# Mutating an antibody against a dinitrogenase cofactor biosynthesis domain

The target was a bacterial dinitrogenase iron-molybdenum cofactor biosynthesis domain-containing protein, or possibly one domain of it.

Target sequence: MKFAIPMLNGQITAHFGHCEKFAVVETKDNKVISEEMLTPPVHQPGAYPRFLAEKGVEVIIAGGMGQQAQNLFAQNNIEVFMGVATGTSKELVENYLNNQLDTGDNLCTH

The site considered here comprised strand residues, including Met1, Val59 and Glu79 through Met82, helical residues such as Tyr96 and Leu97, and loops bearing Asn30, Glu58 and Asn99.

Starting antibody Fv: VH: QVQLVQSGAEVKKPGASVKVSCKAFGYTFTHRFIHWVRQAPGQGLEWVGWINPENGETNYAQKFQGRVTMTRDTSISTAYMELSRLRSDDTAVYYCARALQPGRPFAIWGQGTMVTVSS VL: DIQMTQSPSSVSASVGDRVTIACRASESVKKNLNWYQQRPGKAPQLLIYAASQLQSGVPSRFSGSGSGTDFTLTINSLQPEDFATYYCQQVYSKTSTFGGGTKLEIK

Computed backbone of the complex, before any changes:
Amino acid sequence: MKFAIPMLNGQITAHFGHCEKFAVVETKDNKVISEEMLTPPVHQPGAYPRFLAEKGVEVIIAGGMGQQAQNLFAQNNIEVFMGVATGTSKELVENYLNNQLDTGDNLCTH
Amino acid sequence: QVQLVQSGAEVKKPGASVKVSCKAFGYTFTHRFIHWVRQAPGQGLEWVGWINPENGETNYAQKFQGRVTMTRDTSISTAYMELSRLRSDDTAVYYCARALQPGRPFAIWGQGTMVTVSS
Amino acid sequence: DIQMTQSPSSVSASVGDRVTIACRASESVKKNLNWYQQRPGKAPQLLIYAASQLQSGVPSRFSGSGSGTDFTLTINSLQPEDFATYYCQQVYSKTSTFGGGTKLEIK
């Protein structure tokens, strides 16, 4: 299974649209087996969901995301997990797999 | 389109067993958990258990331990729930539902299978 | 098992009303709390997950709040299609549990 995490300076970014890279984390048997850092396309509506879907991503972990973006991820069969403010990509996925990933409110105020 | 399609209604006598199927469409069957939830007529929802289709691991509600068996056939993307030693109070609609993981919401549900247990 | 208690068990209300439904867990489930709507003869439909996150395609008149043991579903300005039964669900423990349901009826 593949996860995407929007990254800035080696950490999850609080604002989905402001990432430098996506960390694409692959798991098997409830364990992380690989990580790839991908440069996203130009940020515009629908571009990130299509790009990540083409990479086989099934889940995105983010700090915040507007409703239109959430809908576009859903249309690309990517489940959204929001309210995550800090952490490295591997740490966040491992905590998610162990049902230990704490969430806050959607960090997107727009 | 992502959907779960369940087998048809069943009528059983007390002491019998029933096996309900849930066929998955439109996604990678082994990448999502299948939960089973039942609802007796006029009553609320009751969680029965889950199966991980990737490895066949299961977890059952204590009430059903020893009477329920959940299996899957990955070659046909189908999950099964078998309930044995049926009683009249097992009469319910049985739903399958999909979740990314056990701790995630059930966003996709099957249409339900009515199981009636009467003498 | 973590027990989930919903209140009230039923509510009579009119189109345009604001309705609040409560759900209480016997121990903390943090934010691992979902809300479902079930119309007669239909499978449940997800409304809210993670206590407060609106599922894709669900109208904004639905909202959820709470954490720990006390949770609330609010429906602002009821519509005719909102007359249904509502269930909370905890997904924190190894075994999931649902609340007993709240039937919302037209007045």

Numbering is sequential along each chain. All structures and binding effects described here were computed, not measured. Each round modified the parent, the best design up to that point. The starting antibody had no reliably modelled position on the target, so its contacts were unknown.

## Round 1: Arg32 to Tyr, Arg104 to Pro

Heavy-chain Arg32 in CDR-H1 became Tyr, and Arg104 in CDR-H3 became Pro, removing two positive charges. Predicted binding was reduced. No dependable structure emerged to explain why.

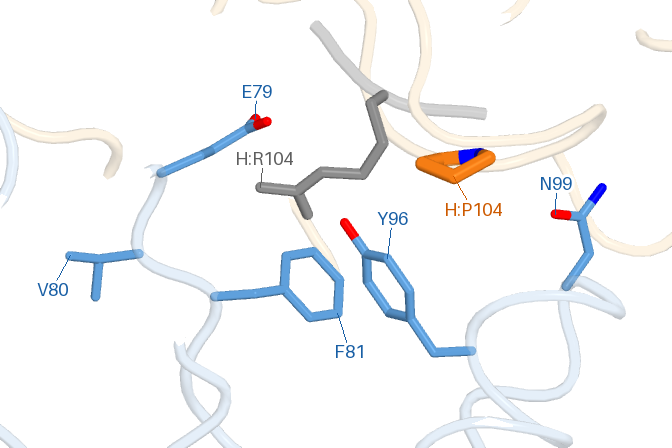
Heavy-chain Arg104 to Pro, with the old side chain gray, the new one orange, and target residues including Phe81 and Tyr96 blue. These views use one predicted model apiece and draw its polar contacts as dashes; some don't hold up in repeat predictions, and the text doesn't count them.

## Round 2: Arg32 to Tyr, Gln101 to Gly, Gln53 to Asn

Heavy-chain Arg32 to Tyr was combined with heavy-chain Gln101 to Gly in CDR-H3 and light-chain Gln53 to Asn in CDR-L2. The calculation disfavored the set, and the antibody's placement stayed uncertain.

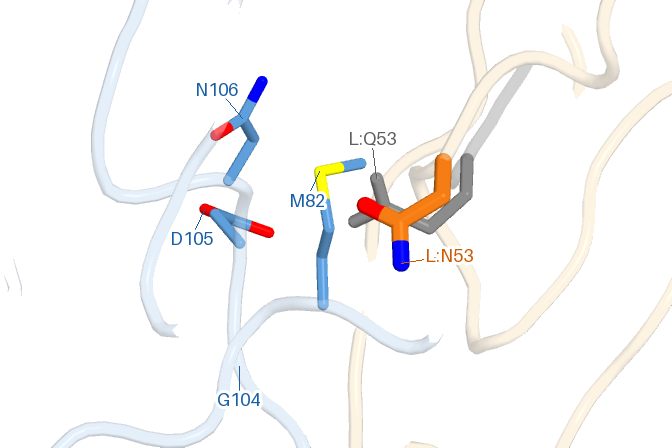
Light-chain Gln53 to Asn, with target Met82, Asp105 and Asn106.

## Round 3: Glu54 to Tyr, Ser56 to Glu

Heavy-chain Glu54 to Tyr took an acid from CDR-H2, while light-chain Ser56 to Glu added one to CDR-L2. The result was a predicted loss, with no trustworthy contacts to interpret.

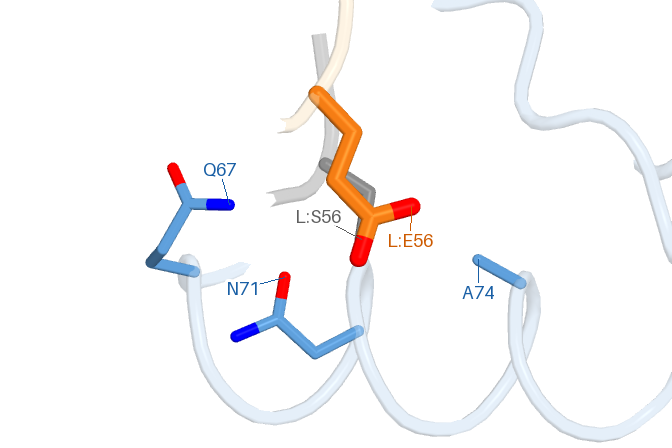
Light-chain Ser56 to Glu, with target Gln67, Asn71 and Ala74.

## Round 4: Gly103 to Asn, Arg104 to Ala, Gln53 to Asn

In CDR-H3, heavy-chain Gly103 became Asn and Arg104 became Ala, alongside light-chain Gln53 to Asn. This combination was computed to be unfavorable and left the binding mode unresolved.

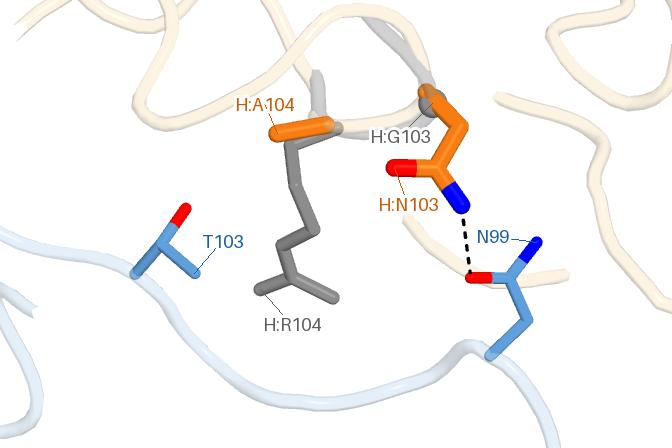
Heavy-chain Gly103 to Asn and Arg104 to Ala, with the parent overlaid on the new pose and target Asn99 and Thr103 drawn.

## Round 5: His31 to Asn, Arg32 to Ser, Leu54 to Gln

Heavy-chain His31 to Asn and Arg32 to Ser put smaller polar groups in CDR-H1, and light-chain Leu54 to Gln made CDR-L2 more polar. Predicted binding was reduced, for no identifiable structural reason.

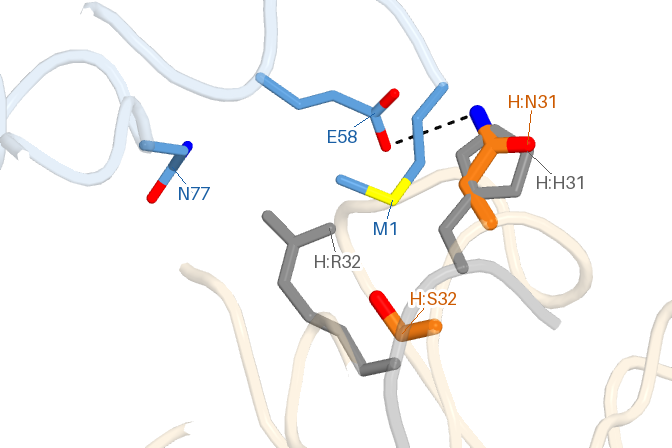
Heavy-chain His31 to Asn and Arg32 to Ser, with target Met1, Glu58 and Asn77.

## Round 6: His31 to Arg, Gln101 to Phe, Ser52 to Asn

Larger side chains came from heavy-chain His31 to Arg and Gln101 to Phe, plus light-chain Ser52 to Asn in CDR-L2. Together they were predicted to be harmful, and their contacts could not be assigned.

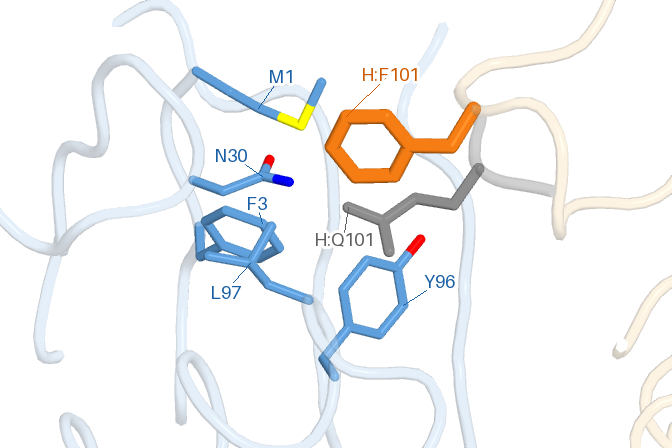
Heavy-chain Gln101 to Phe, with target Phe3, Tyr96 and Leu97.

## Round 7: Arg32 to Tyr, Leu54 to Thr

Heavy-chain Arg32 to Tyr was paired with light-chain Leu54 to Thr. The pair was disfavored by the calculation, without a credible complex to suggest a cause.

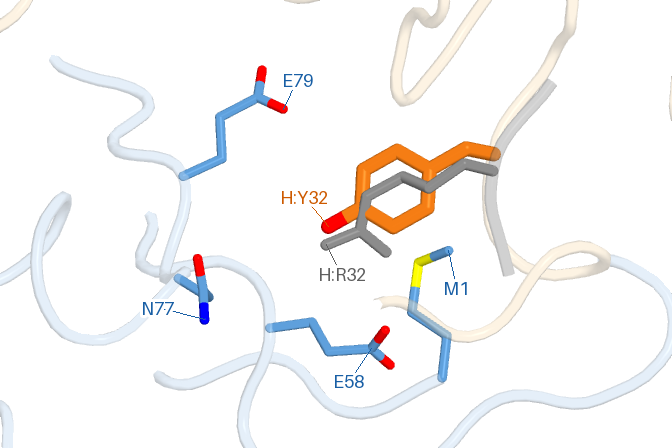
Heavy-chain Arg32 to Tyr, with target Met1, Glu58 and Glu79.

## Round 8: Arg32 to Tyr, Glu57 to Lys

Heavy-chain Arg32 to Tyr next accompanied a charge reversal in CDR-H2, heavy-chain Glu57 to Lys. A predicted loss followed, and the geometry remained too uncertain to explain it.

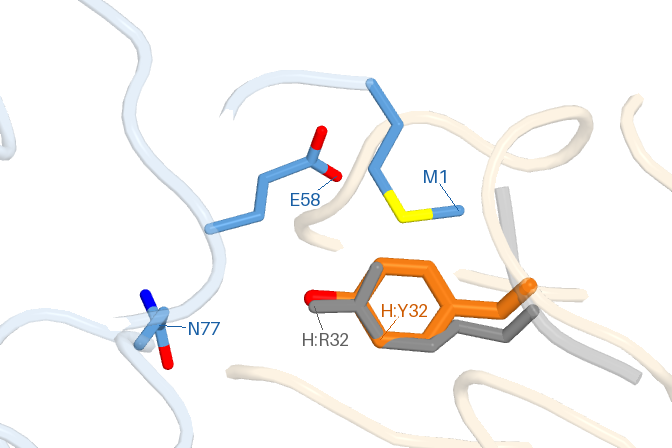
Heavy-chain Arg32 to Tyr, with target Met1, Glu58 and Asn77.

## Round 9: Arg32 to Met, Ser52 to Phe

Heavy-chain Arg32 to Met and light-chain Ser52 to Phe added hydrophobic surface. They were computed to be unfavorable and did not settle the antibody's orientation.

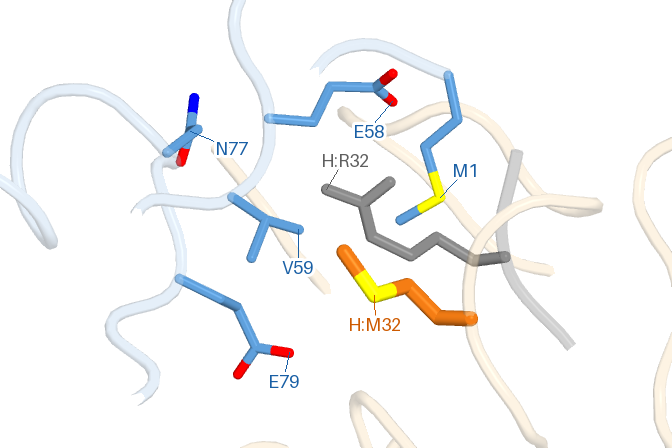
Heavy-chain Arg32 to Met, with target Glu58, Val59 and Glu79.

## Round 10: His31 to Val, Ser52 to Thr, Ser56 to Tyr

Heavy-chain His31 became Val, while light-chain Ser52 became Thr and Ser56 became Tyr. Predicted binding was reduced, again without interpretable contacts, so the starting antibody remained the parent.

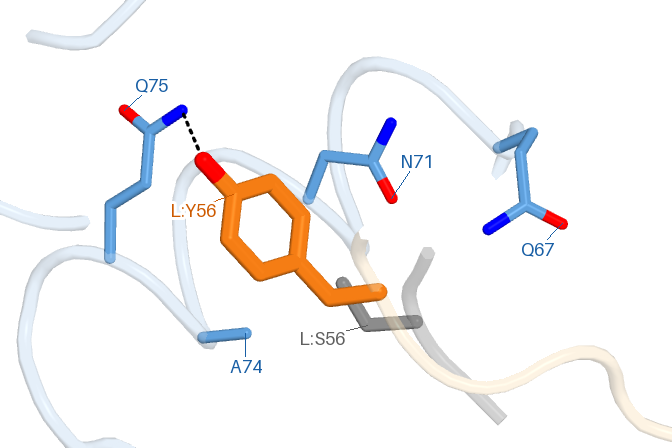
Light-chain Ser56 to Tyr, with target Gln67, Asn71 and Gln75.

## Round 11: Gln101 to Thr, Arg104 to Phe

Heavy-chain Gln101 became Thr and Arg104 became Phe, at CDR-H3 positions with no established contacts. The result was a large predicted gain, and this variant became the parent.

The antibody now adopted a defined position. Thr101 lay against target Leu97, and Phe104 met the rings of target Phe81 and Tyr96. A compact side chain and an aromatic ring probably suited this hydrophobic patch better than two long polar ones, although neither mutation was tested alone.

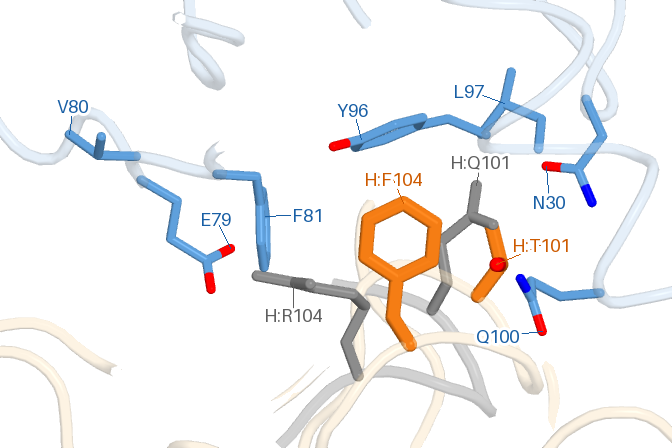
Heavy-chain Gln101 to Thr and Arg104 to Phe, with target Phe81, Tyr96 and Leu97.

## Round 12: Phe33 to Tyr, Ala107 to Arg, Lys30 to Gly

Heavy-chain Phe33 in CDR-H1, which only grazed target Asn30, became Tyr. Heavy-chain Ala107 in CDR-H3 became Arg, and light-chain Lys30 in CDR-L1 became Gly; neither had made a persistent contact. Predicted binding was improved, and all three mutations were carried forward.

Tyr33 hydrogen-bonded to target Asn30. Arg107 formed a salt bridge with target Glu79, hydrogen-bonded to the Val80 backbone and rested against Phe81. Gly30 had no lasting contact. The new heavy-chain interactions plausibly explained the gain, but individual contributions could not be separated.

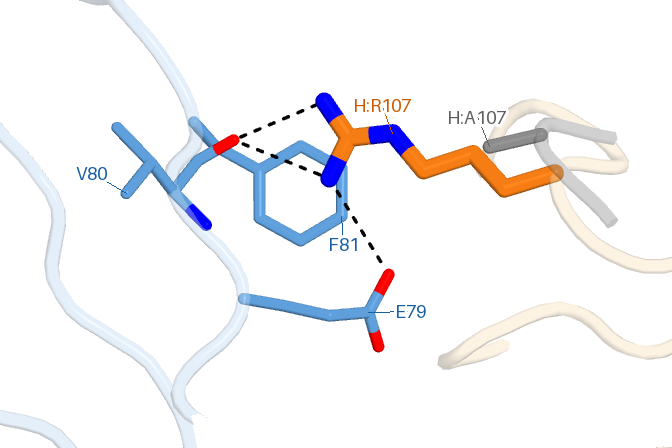
Heavy-chain Ala107 to Arg, with target Glu79, Val80 and Phe81.

## Round 13: Thr101 to Gly, Phe104 to Arg, Gln53 to Asn

Heavy-chain Thr101, which in this parent touched target Leu97 and hydrogen-bonded to Asn99, became Gly. Heavy-chain Phe104, against target Phe81 and Tyr96, reverted to Arg. Light-chain Gln53, against target Met82, became Asn. The calculation strongly disfavored the set.

Gly101 lost its contacts. Heavy-chain Leu100 moved from target Met1 and Phe81 to Glu79 and Tyr96, and heavy-chain Pro105 left Phe81. Yet Arg104 still touched both rings and hydrogen-bonded to target Asn99 and the Tyr96 backbone, while Asn53 bonded to the backbones of target Met82 and Asn106. The extra hydrogen bonds apparently could not offset disturbed CDR-H3 packing, perhaps compounded by glycine's flexibility.

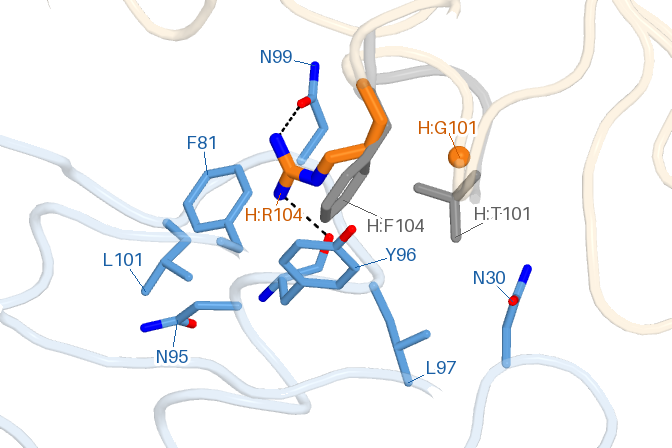
Heavy-chain Thr101 to Gly and Phe104 to Arg, with target Phe81, Tyr96, Leu97 and Asn99.

## Round 14: Arg32 to Met, Tyr33 to Ile

Heavy-chain Arg32, salt-bridged to target Glu58 and Glu79, became Met. Heavy-chain Tyr33, hydrogen-bonded to target Asn30, became Ile. The pair was predicted to be very harmful.

Met32 merely brushed target Met1 and Glu58, and Ile33 had no stable partner. Heavy-chain Leu100 and Arg107 also lost contact with target Phe81. Nonpolar side chains could replace neither the salt bridges nor the hydrogen bond, and that loss may have loosened the neighboring packing.

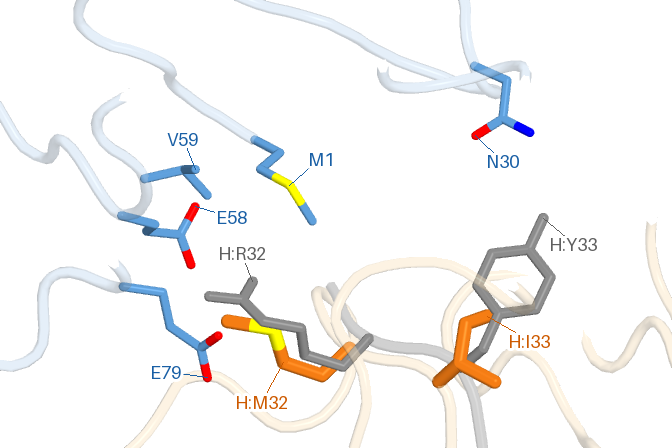
Heavy-chain Arg32 to Met and Tyr33 to Ile, with target Asn30, Glu58 and Glu79.

## Round 15: Arg107 to Lys, Tyr49 to Val, Lys94 to Arg

Heavy-chain Arg107, which engaged target Glu79, Val80 and Phe81, became Lys. Light-chain framework Tyr49, which touched target Phe81 and hydrogen-bonded to the Met82 backbone, became Val. Light-chain Lys94 in CDR-L3, against target Asn99, became Arg. A large predicted loss resulted.

Lys107 scarcely reached target Glu79 and Val80, while Val49 and Arg94 held no steady contacts. The antibody shifted, separating heavy-chain Pro105 from target Phe81 and light-chain Gln53 from Met82, and breaking the bond from heavy-chain Thr101 to Asn99. Lysine probably could not mimic arginine's broad hydrogen-bonding group, but losing Tyr49 may have mattered as much.

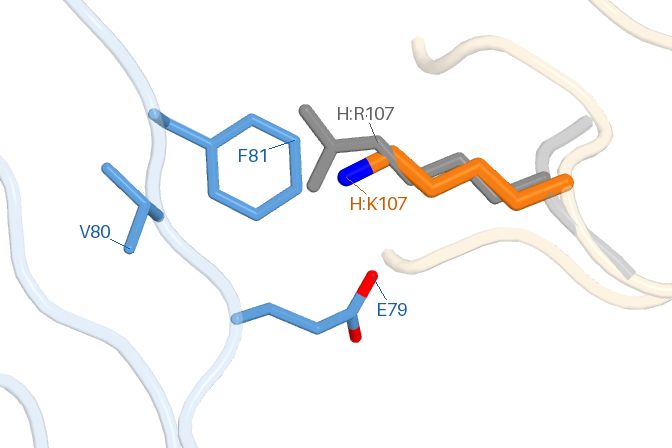
Heavy-chain Arg107 to Lys, with target Glu79, Val80 and Phe81.

## The resulting antibody

The best design came from round 12. It carried heavy-chain Phe33 to Tyr, Gln101 to Thr, Arg104 to Phe and Ala107 to Arg, plus light-chain Lys30 to Gly. Predicted binding was greatly improved over the start, with moderate confidence in the modelled interface.

Final sequence: VH: QVQLVQSGAEVKKPGASVKVSCKAFGYTFTHRYIHWVRQAPGQGLEWVGWINPENGETNYAQKFQGRVTMTRDTSISTAYMELSRLRSDDTAVYYCARALTPGFPFRIWGQGTMVTVSS VL: DIQMTQSPSSVSASVGDRVTIACRASESVGKNLNWYQQRPGKAPQLLIYAASQLQSGVPSRFSGSGSGTDFTLTINSLQPEDFATYYCQQVYSKTSTFGGGTKLEIK

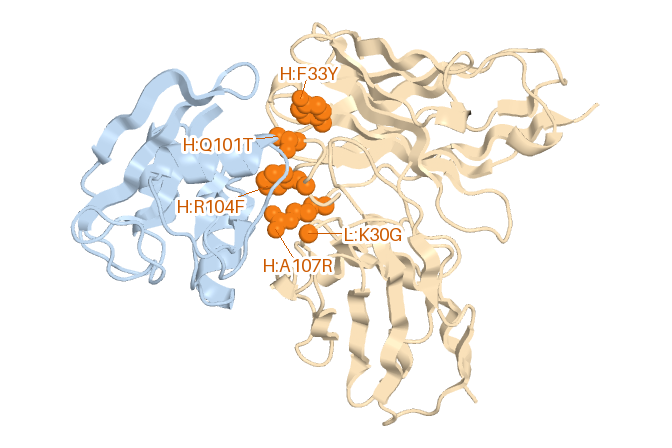
The final complex, with the target pale blue, the antibody pale orange, and side chains differing from the start as orange spheres.

## What the target wants from a binder

The predictions favored hydrophobic cover around target Phe81, Tyr96 and Leu97. Heavy-chain Leu100, compact Thr101, aromatic Phe104 and Pro105 supplied it, together with light-chain Tyr49.

Beside that patch, they favored positive charge facing the target's acids: heavy-chain Arg32, Arg98 and Arg107 paired with Glu79, and Arg32 also with Glu58. Hydrogen bonds linked heavy-chain Tyr33 to target Asn30, heavy-chain Thr101 to Asn99, and heavy-chain Arg107 and light-chain Tyr49 to the target's strand backbone.

The calculations disfavored every combination that replaced heavy-chain Arg32 or put Gly at heavy-chain position 101, as well as the one that shortened both heavy-chain Arg107 and light-chain Tyr49. Because mutations always came in groups, these preferences remained inferences. They argued against trading snug packing for extra hydrogen bonds, or assuming that a side chain of the same charge would keep the same contacts.